Biochemist: Which surface of the target does this nanobody cover?

Structural biologist: It covers strand and loop residues near the N-terminus of bacterial large ribosomal subunit protein uL13, along with a helix and a second loop. All structures and outcomes here come from a model's predictions, not from experiments.

Biochemist: Here are the sequences, each numbered sequentially along its chain.

Target: MNRTLHTVDATLLTPGRLASRIAGLLMGKHKPDYLPYTDCGDQVKVINTSAMKLNPKKLAVTEIKYHTLHPGGLKRRLAKTYTTQQLLRHAVNNMLPKNKLRDRMLKRLTIE

Starting nanobody: EVQLVESGGGLVQAGGSLRLSCVASGITIEDDQLAWYRQPPGNERDWVATIYERETEYADSVKGRFTVSRDNAKNTLYLQMNSLEPEDTATYYCWDNDNEIWGQGTLVTVSS

Predicted starting complex, target first:
Amino acid sequence: MNRTLHTVDATLLTPGRLASRIAGLLMGKHKPDYLPYTDCGDQVKVINTSAMKLNPKKLAVTEIKYHTLHPGGLKRRLAKTYTTQQLLRHAVNNMLPKNKLRDRMLKRLTIE
Amino acid sequence: EVQLVESGGGLVQAGGSLRLSCVASGITIEDDQLAWYRQPPGNERDWVATIYERETEYADSVKGRFTVSRDNAKNTLYLQMNSLEPEDTATYYCWDNDNEIWGQGTLVTVSS
């Protein structure tokens, strides 16, 4: 299976808009031979994330959930404490199908 | 055939002004994220300015001196460059992020 590198400029784009485009490329939905549950997607490099469009008021109140390895280990952390790269990676993770291929797809994502 | 063609480059004295144009054919650039990059002699290509919807963003080195704009009716992206410095000497390229297309470039030379 042949994989192409896509470069995506994050300047003035919101995390949601970026993540939607990135997720599509990682899954391979742009390809005519796309099949669900087949890892047929491409590589993605994101540049200029420092100029990504963010809403500071929303980031100050939005909570991101994460798990620890302990029983009852669901925790929450405010989005404002995350880096721009972490926010984008989180948004992409939420848009990918929750299956065995998700980790492989995320490994093809480079955020600069 | 899809292409972006830059024009308006040339030789200018320091402190002078130039306006670059980038005309798109084969695609419509309305609603696209569009950018200007430049490659100084012997160096890597550097981001200069981006326009998306009604918003613009600039590299720190050009803020206040350069203005990016577009005319959707003419399918054209512009870069107005004022107060030019010798360090602005470069080949200038337009970039359409949505279609992943570069122009061929136009040379700007700023003499002391």

What does Y52M do? The binder's Y52, in CDR2, lies against the target's L12, L13 and R17, and hydrogen-bonds to R17.

Structural biologist: It is predicted to be severely damaging. No reliable binding arrangement emerges, perhaps because flexible methionine cannot replace a flat ring against the leucines.

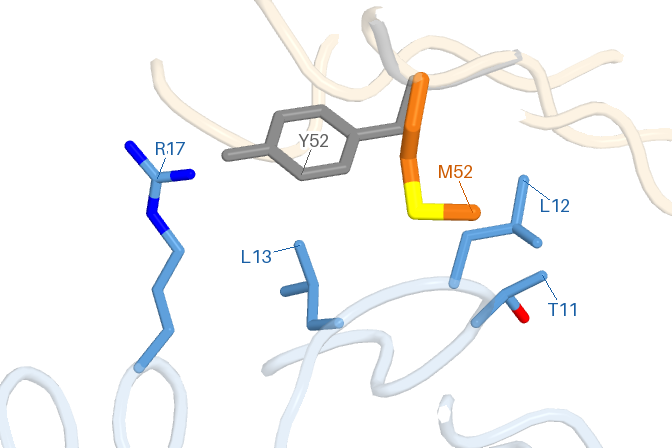
Y52M overlaid on the earlier pose near L12, L13 and R17, with the old side chain gray, the new one orange and target residues blue. Each close-up shows one of several predicted models, with close polar atoms joined by dashes; the discussion ignores those that don't recur across predictions.

Biochemist: And Y52W, with a larger ring against those leucines?

Structural biologist: That is computed to be highly unfavorable too. The model cannot place the binder with confidence, so aromatic character alone seems insufficient.

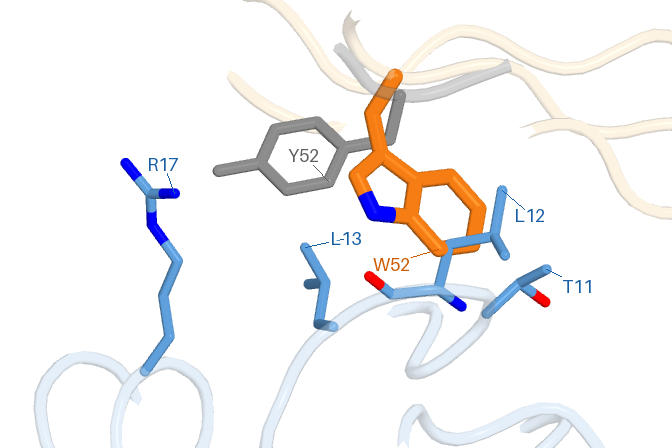
Y52W overlaid on the earlier pose, beside target L12, L13 and R17.

Biochemist: In CDR1, the binder's Q33 touches target D9 and hydrogen-bonds to the backbone of D9 and T11. What about Q33R?

Structural biologist: This variant is far less likely to bind, by the model, and its position is unresolved. Arginine could in principle pair with D9, but may be too long to keep the backbone bonds.

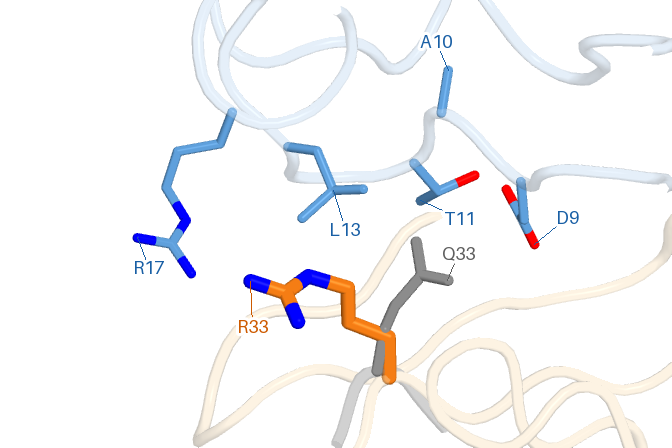
Q33R beside target D9, T11 and R17.

Biochemist: How does Y52H fare, in place of the tyrosine contacting L12, L13 and R17?

Structural biologist: It is predicted to be very damaging, with no dependable docking. A smaller, more polar ring probably covers the leucines poorly.

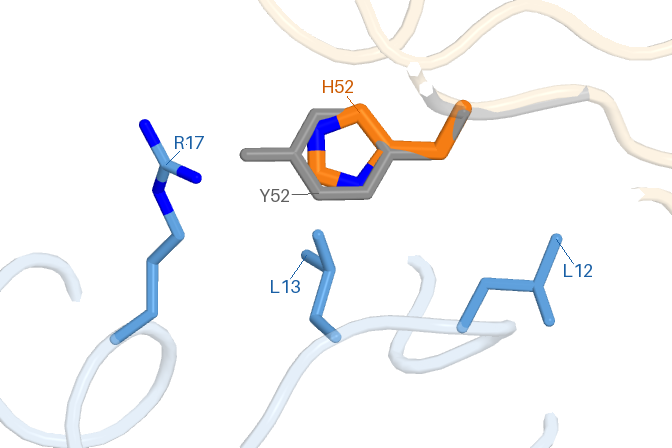
Y52H overlaid on the earlier pose, with target L12, L13 and R17.

Biochemist: Q33Y puts a ring where glutamine bonds to the target backbone. What follows?

Structural biologist: The substitution is computed to be strongly unfavorable, and the fit becomes uncertain. Like arginine, tyrosine may be too bulky here.

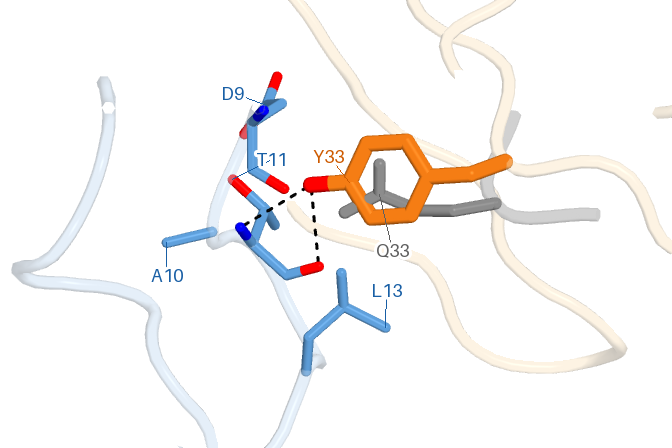
Q33Y near target D9, T11 and L13.

Biochemist: Suppose Q33Y comes with D98Y, in CDR3, where the binder's aspartate only grazes target R21?

Structural biologist: The pair is much less likely to bind, by the model, and yields no trustworthy complex. Q33Y does that alone, so we learn only that D98Y does not rescue it.

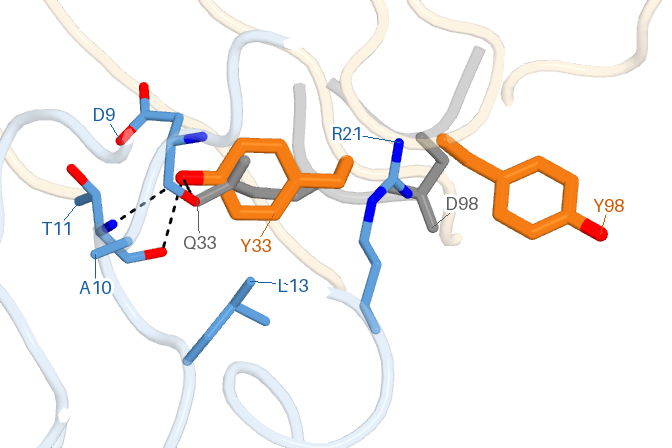
Q33Y and D98Y with target D9, T11 and R21.

Biochemist: What about E53W with N97H? The binder's E53, in CDR2, has no lasting target contact. Its N97, in CDR3, rests against D9 and hydrogen-bonds to that residue's backbone, while its own backbone bonds to R21.

Structural biologist: Together they are predicted to be severely damaging, leaving the placement in doubt. I suspect the loss of N97, given its contacts, but the substitutions are not separated.

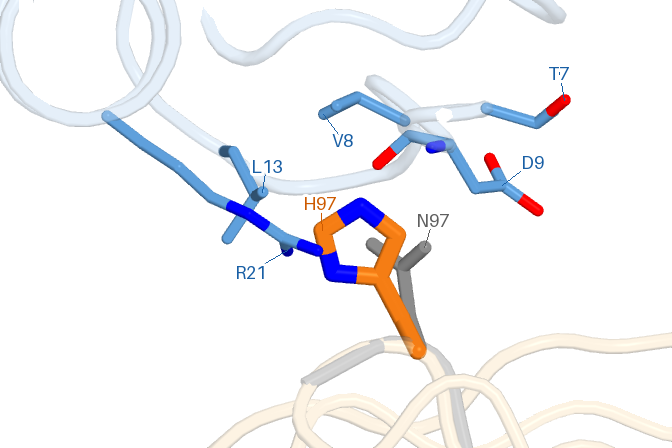
N97H overlaid on the earlier pose, near target D9 and R21.

Biochemist: And E53R with N97E, at the same two positions?

Structural biologist: That combination is also computed to be highly unfavorable, without a settled interface. Glutamate might be repelled by target D9, although E53R could contribute.

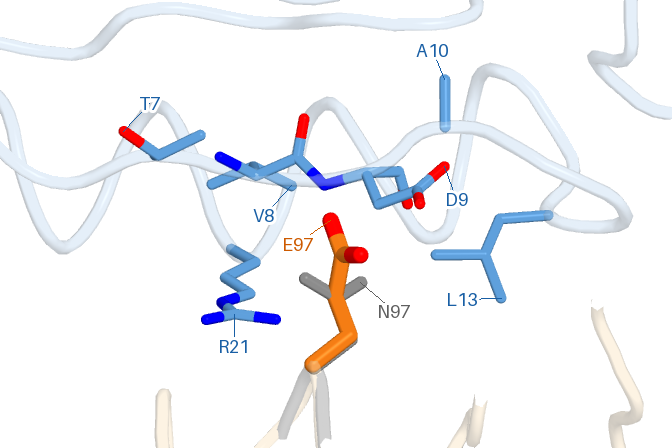
N97E overlaid on the earlier pose, among target V8, D9 and R21.

Biochemist: N97Q alone keeps the amide facing D9 and adds one methylene. How does it do?

Structural biologist: By the model, it is far less likely to bind, and no convincing pose remains. This isolates position 97 and suggests that asparagine's short reach matters, since a backbone partner has little freedom to adjust.

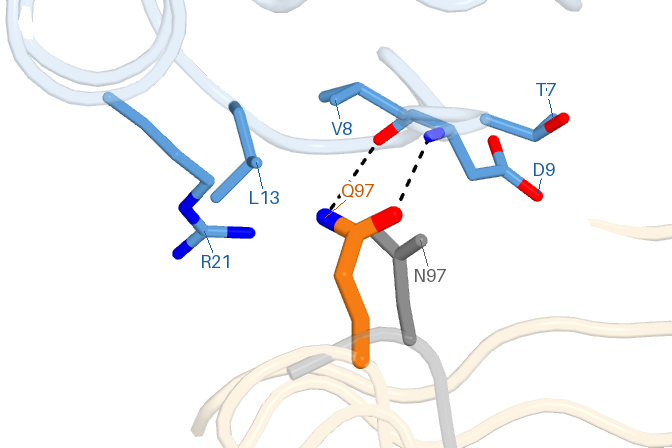
N97Q next to target D9 and R21.

Biochemist: What does Y52R do at the tyrosine's site beside L12, L13 and R17?

Structural biologist: It is predicted to be very damaging, and the binder finds no clear seat. Losing the ring may suffice, and a positive charge near target R17 could add repulsion.

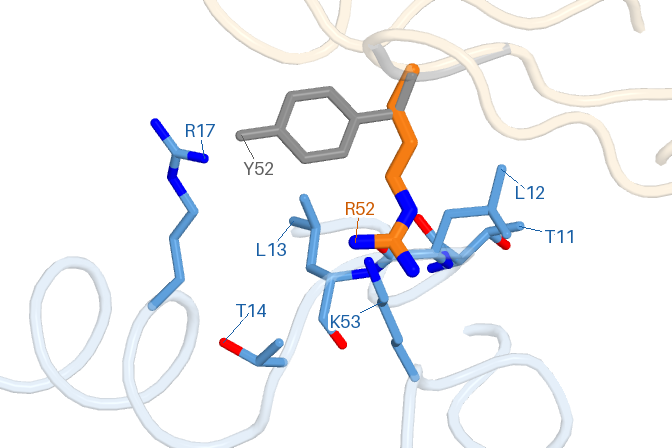
Y52R overlaid on the earlier pose, with target L12, L13, R17 and K53.

Biochemist: Take D32N with Q33N, in CDR1. D32 makes no steady target contact, while Q33 bonds to the backbone of D9 and T11.

Structural biologist: This variant is predicted to be advantageous and becomes the best design so far, so both substitutions carry forward. N32 still has no regular partner, and N33 keeps only the T11 backbone bond. Elsewhere, the binder's W47 gains contact with target A51, and its W95 with T7 and D9. Its Y37 loses a hydrogen bond to N48, and Y52 loses contact with R17. The shorter amide may let the binder settle differently and engage its tryptophans, but neither substitution can be credited alone.

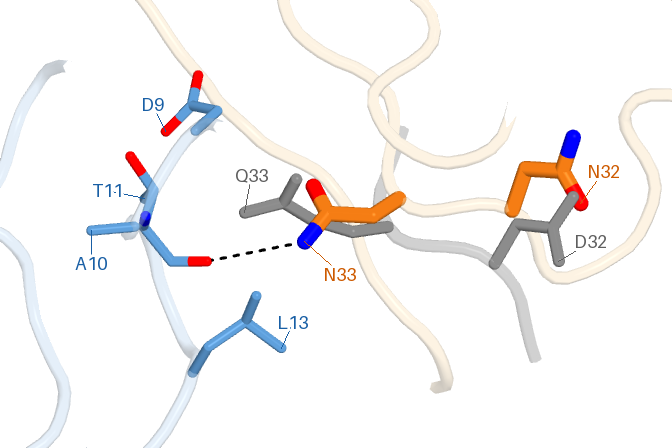
D32N and Q33N near target D9, T11 and L13.

Biochemist: From that design, what about N33Q with N97Q? Those asparagines bond to the backbone of T11 and D9, respectively.

Structural biologist: Against the best design so far, this is computed to be strongly unfavorable, with no reliable arrangement. N97Q is the likelier cause, since the starting design accommodates Q33 but not Q97.

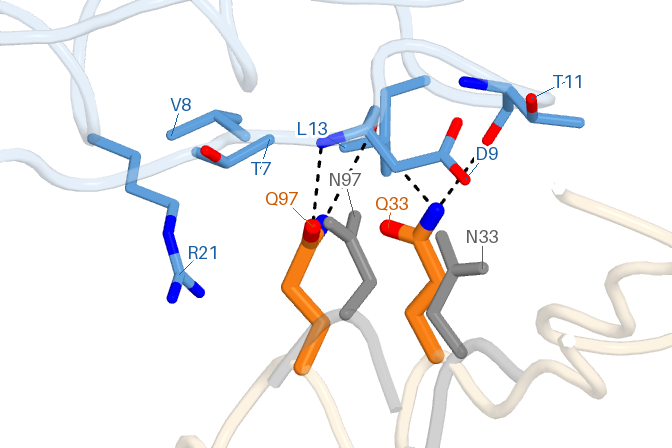
N33Q and N97Q beside target D9, T11 and R21.

Biochemist: The binder's E55, in CDR2, touches target L12 and forms a salt bridge with K53. What happens with E55Q?

Structural biologist: The variant is less likely to bind, by the model. Q55 still touches L12, but the salt bridge disappears, as does the binder's W95 contact with D9. The two side chains are similar in shape, so the negative charge probably matters.

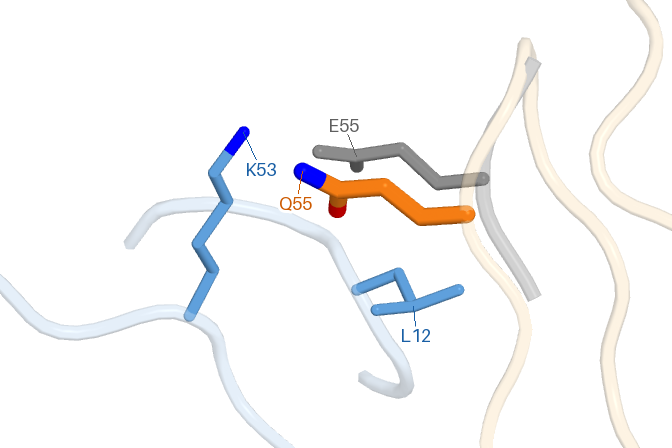
E55Q with target L12 and K53.

Biochemist: And N33R with N97Q, replacing the asparagines that bond to the T11 and D9 backbone?

Structural biologist: This is predicted to be severely damaging, and the model cannot settle on a complex. Each new residue has that effect alone in the starting design, plausibly through excess length.

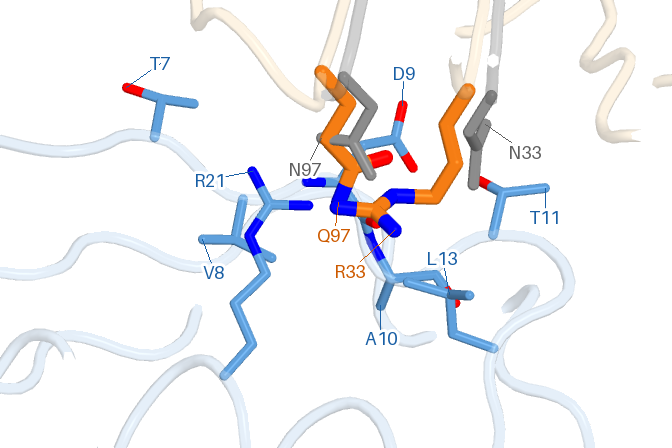
N33R and N97Q overlaid on the earlier pose, near target D9, T11 and R21.

Biochemist: How about N33E with Y52F? N33 bonds to the T11 backbone, and Y52 now touches just L12 and L13.

Structural biologist: The pair is computed to be highly unfavorable, with uncertain docking. Phenylalanine keeps the ring, so I suspect the acid near target D9, but the missing hydroxyl could also matter.

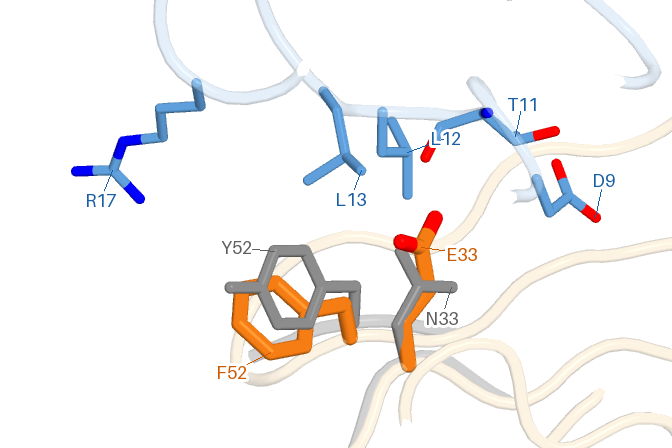
N33E and Y52F overlaid on the earlier pose, with target D9, T11, L12 and L13.

Biochemist: What of N33Y with E100D? Besides N33's bond to T11, this involves the binder's E100 in CDR3. It lies against H6, hydrogen-bonds to H6 and the T7 backbone, and forms a salt bridge with R21.

Structural biologist: By the model, that variant is much less likely to bind, and its placement is unclear. Aspartate may be too short to span those partners, but tyrosine at 33 is already damaging in the starting design.

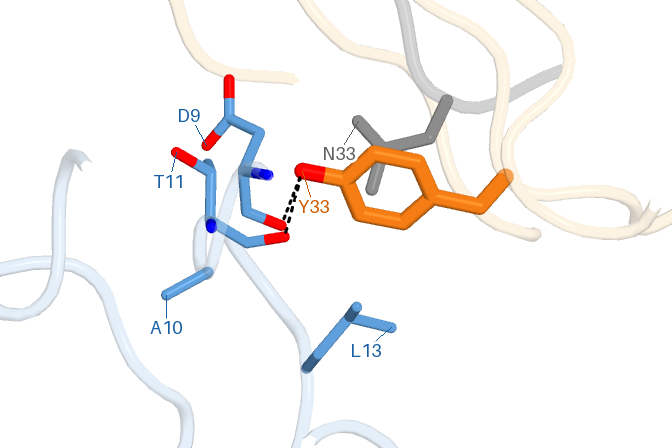
N33Y beside target D9, T11 and L13.

Biochemist: And N33D with Y52F, keeping similar shapes against T11 and the leucines?

Structural biologist: It is predicted to be very damaging, with no credible pose. Aspartate lacks asparagine's hydrogen-bond donor and brings negative charge near D9, which could explain it. Y52F never appears alone, so its share is unknown.

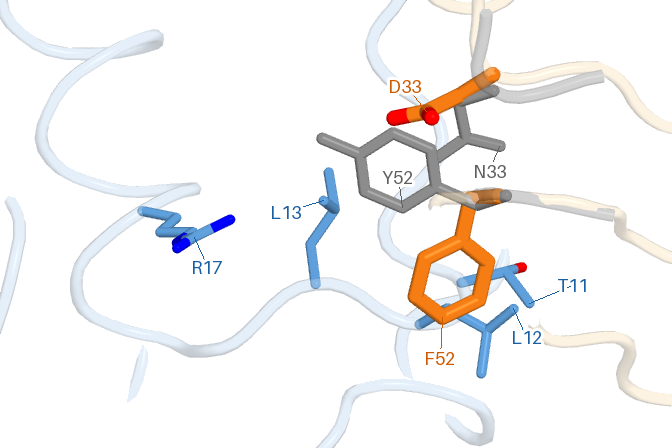
N33D and Y52F overlaid on the earlier pose, near target T11, L12 and L13.

Biochemist: The binder's E57, in CDR2, touches target L12. What does E57K do?

Structural biologist: It is computed to be favorable and is kept in the best design so far. K57 retains the L12 contact and also reaches A51. Its longer hydrocarbon stem may cover these nonpolar residues better, though the contacts do not show whether the charge reversal helps.

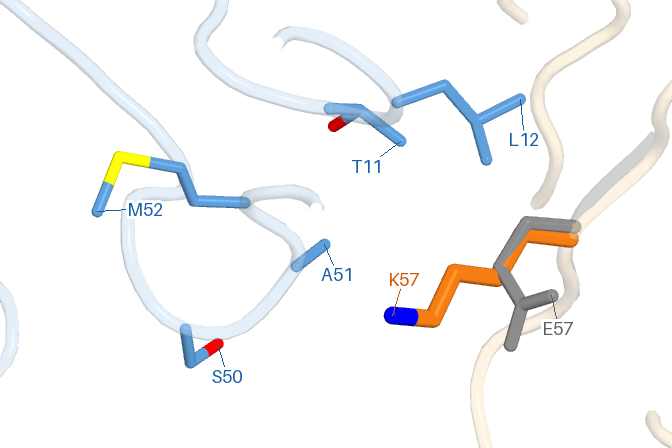
E57K with target T11, L12 and A51.

Biochemist: Which design is best overall?

Structural biologist: The one carrying D32N, Q33N and E57K. It is far more likely to bind than the start, by the model, although confidence in its interface is only moderate. Its Y52 again hydrogen-bonds to target R17.

Final nanobody: EVQLVESGGGLVQAGGSLRLSCVASGITIEDNNLAWYRQPPGNERDWVATIYERETKYADSVKGRFTVSRDNAKNTLYLQMNSLEPEDTATYYCWDNDNEIWGQGTLVTVSS

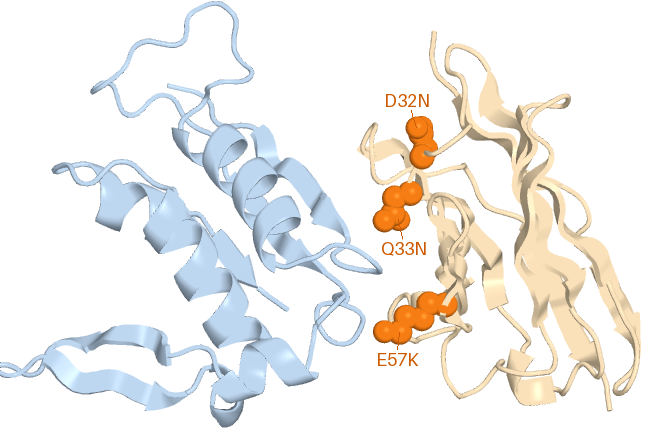
The final complex, with the target pale blue, the binder pale orange and side chains that differ from the start as orange spheres.

Biochemist: So what does this target want from a binder?

Structural biologist: The predictions favor short, neutral amides at binder positions 33 and 97, bonding to the target backbone at T11 and D9. They favor tyrosine at 52 against L12 and L13, glutamate at 55 opposite K53, and lysine at 57 across L12 and A51.

The binder's E100 ties together target H6, T7 and R21, while Y37, W47, T50 and W95 complete the interface, though none of these is varied alone. The predictions argue against arginine or tyrosine at 33, a longer side chain at 97, neutralizing 55, and methionine, tryptophan, histidine or arginine at 52. Acids facing D9 also look risky, but that evidence comes only from paired substitutions.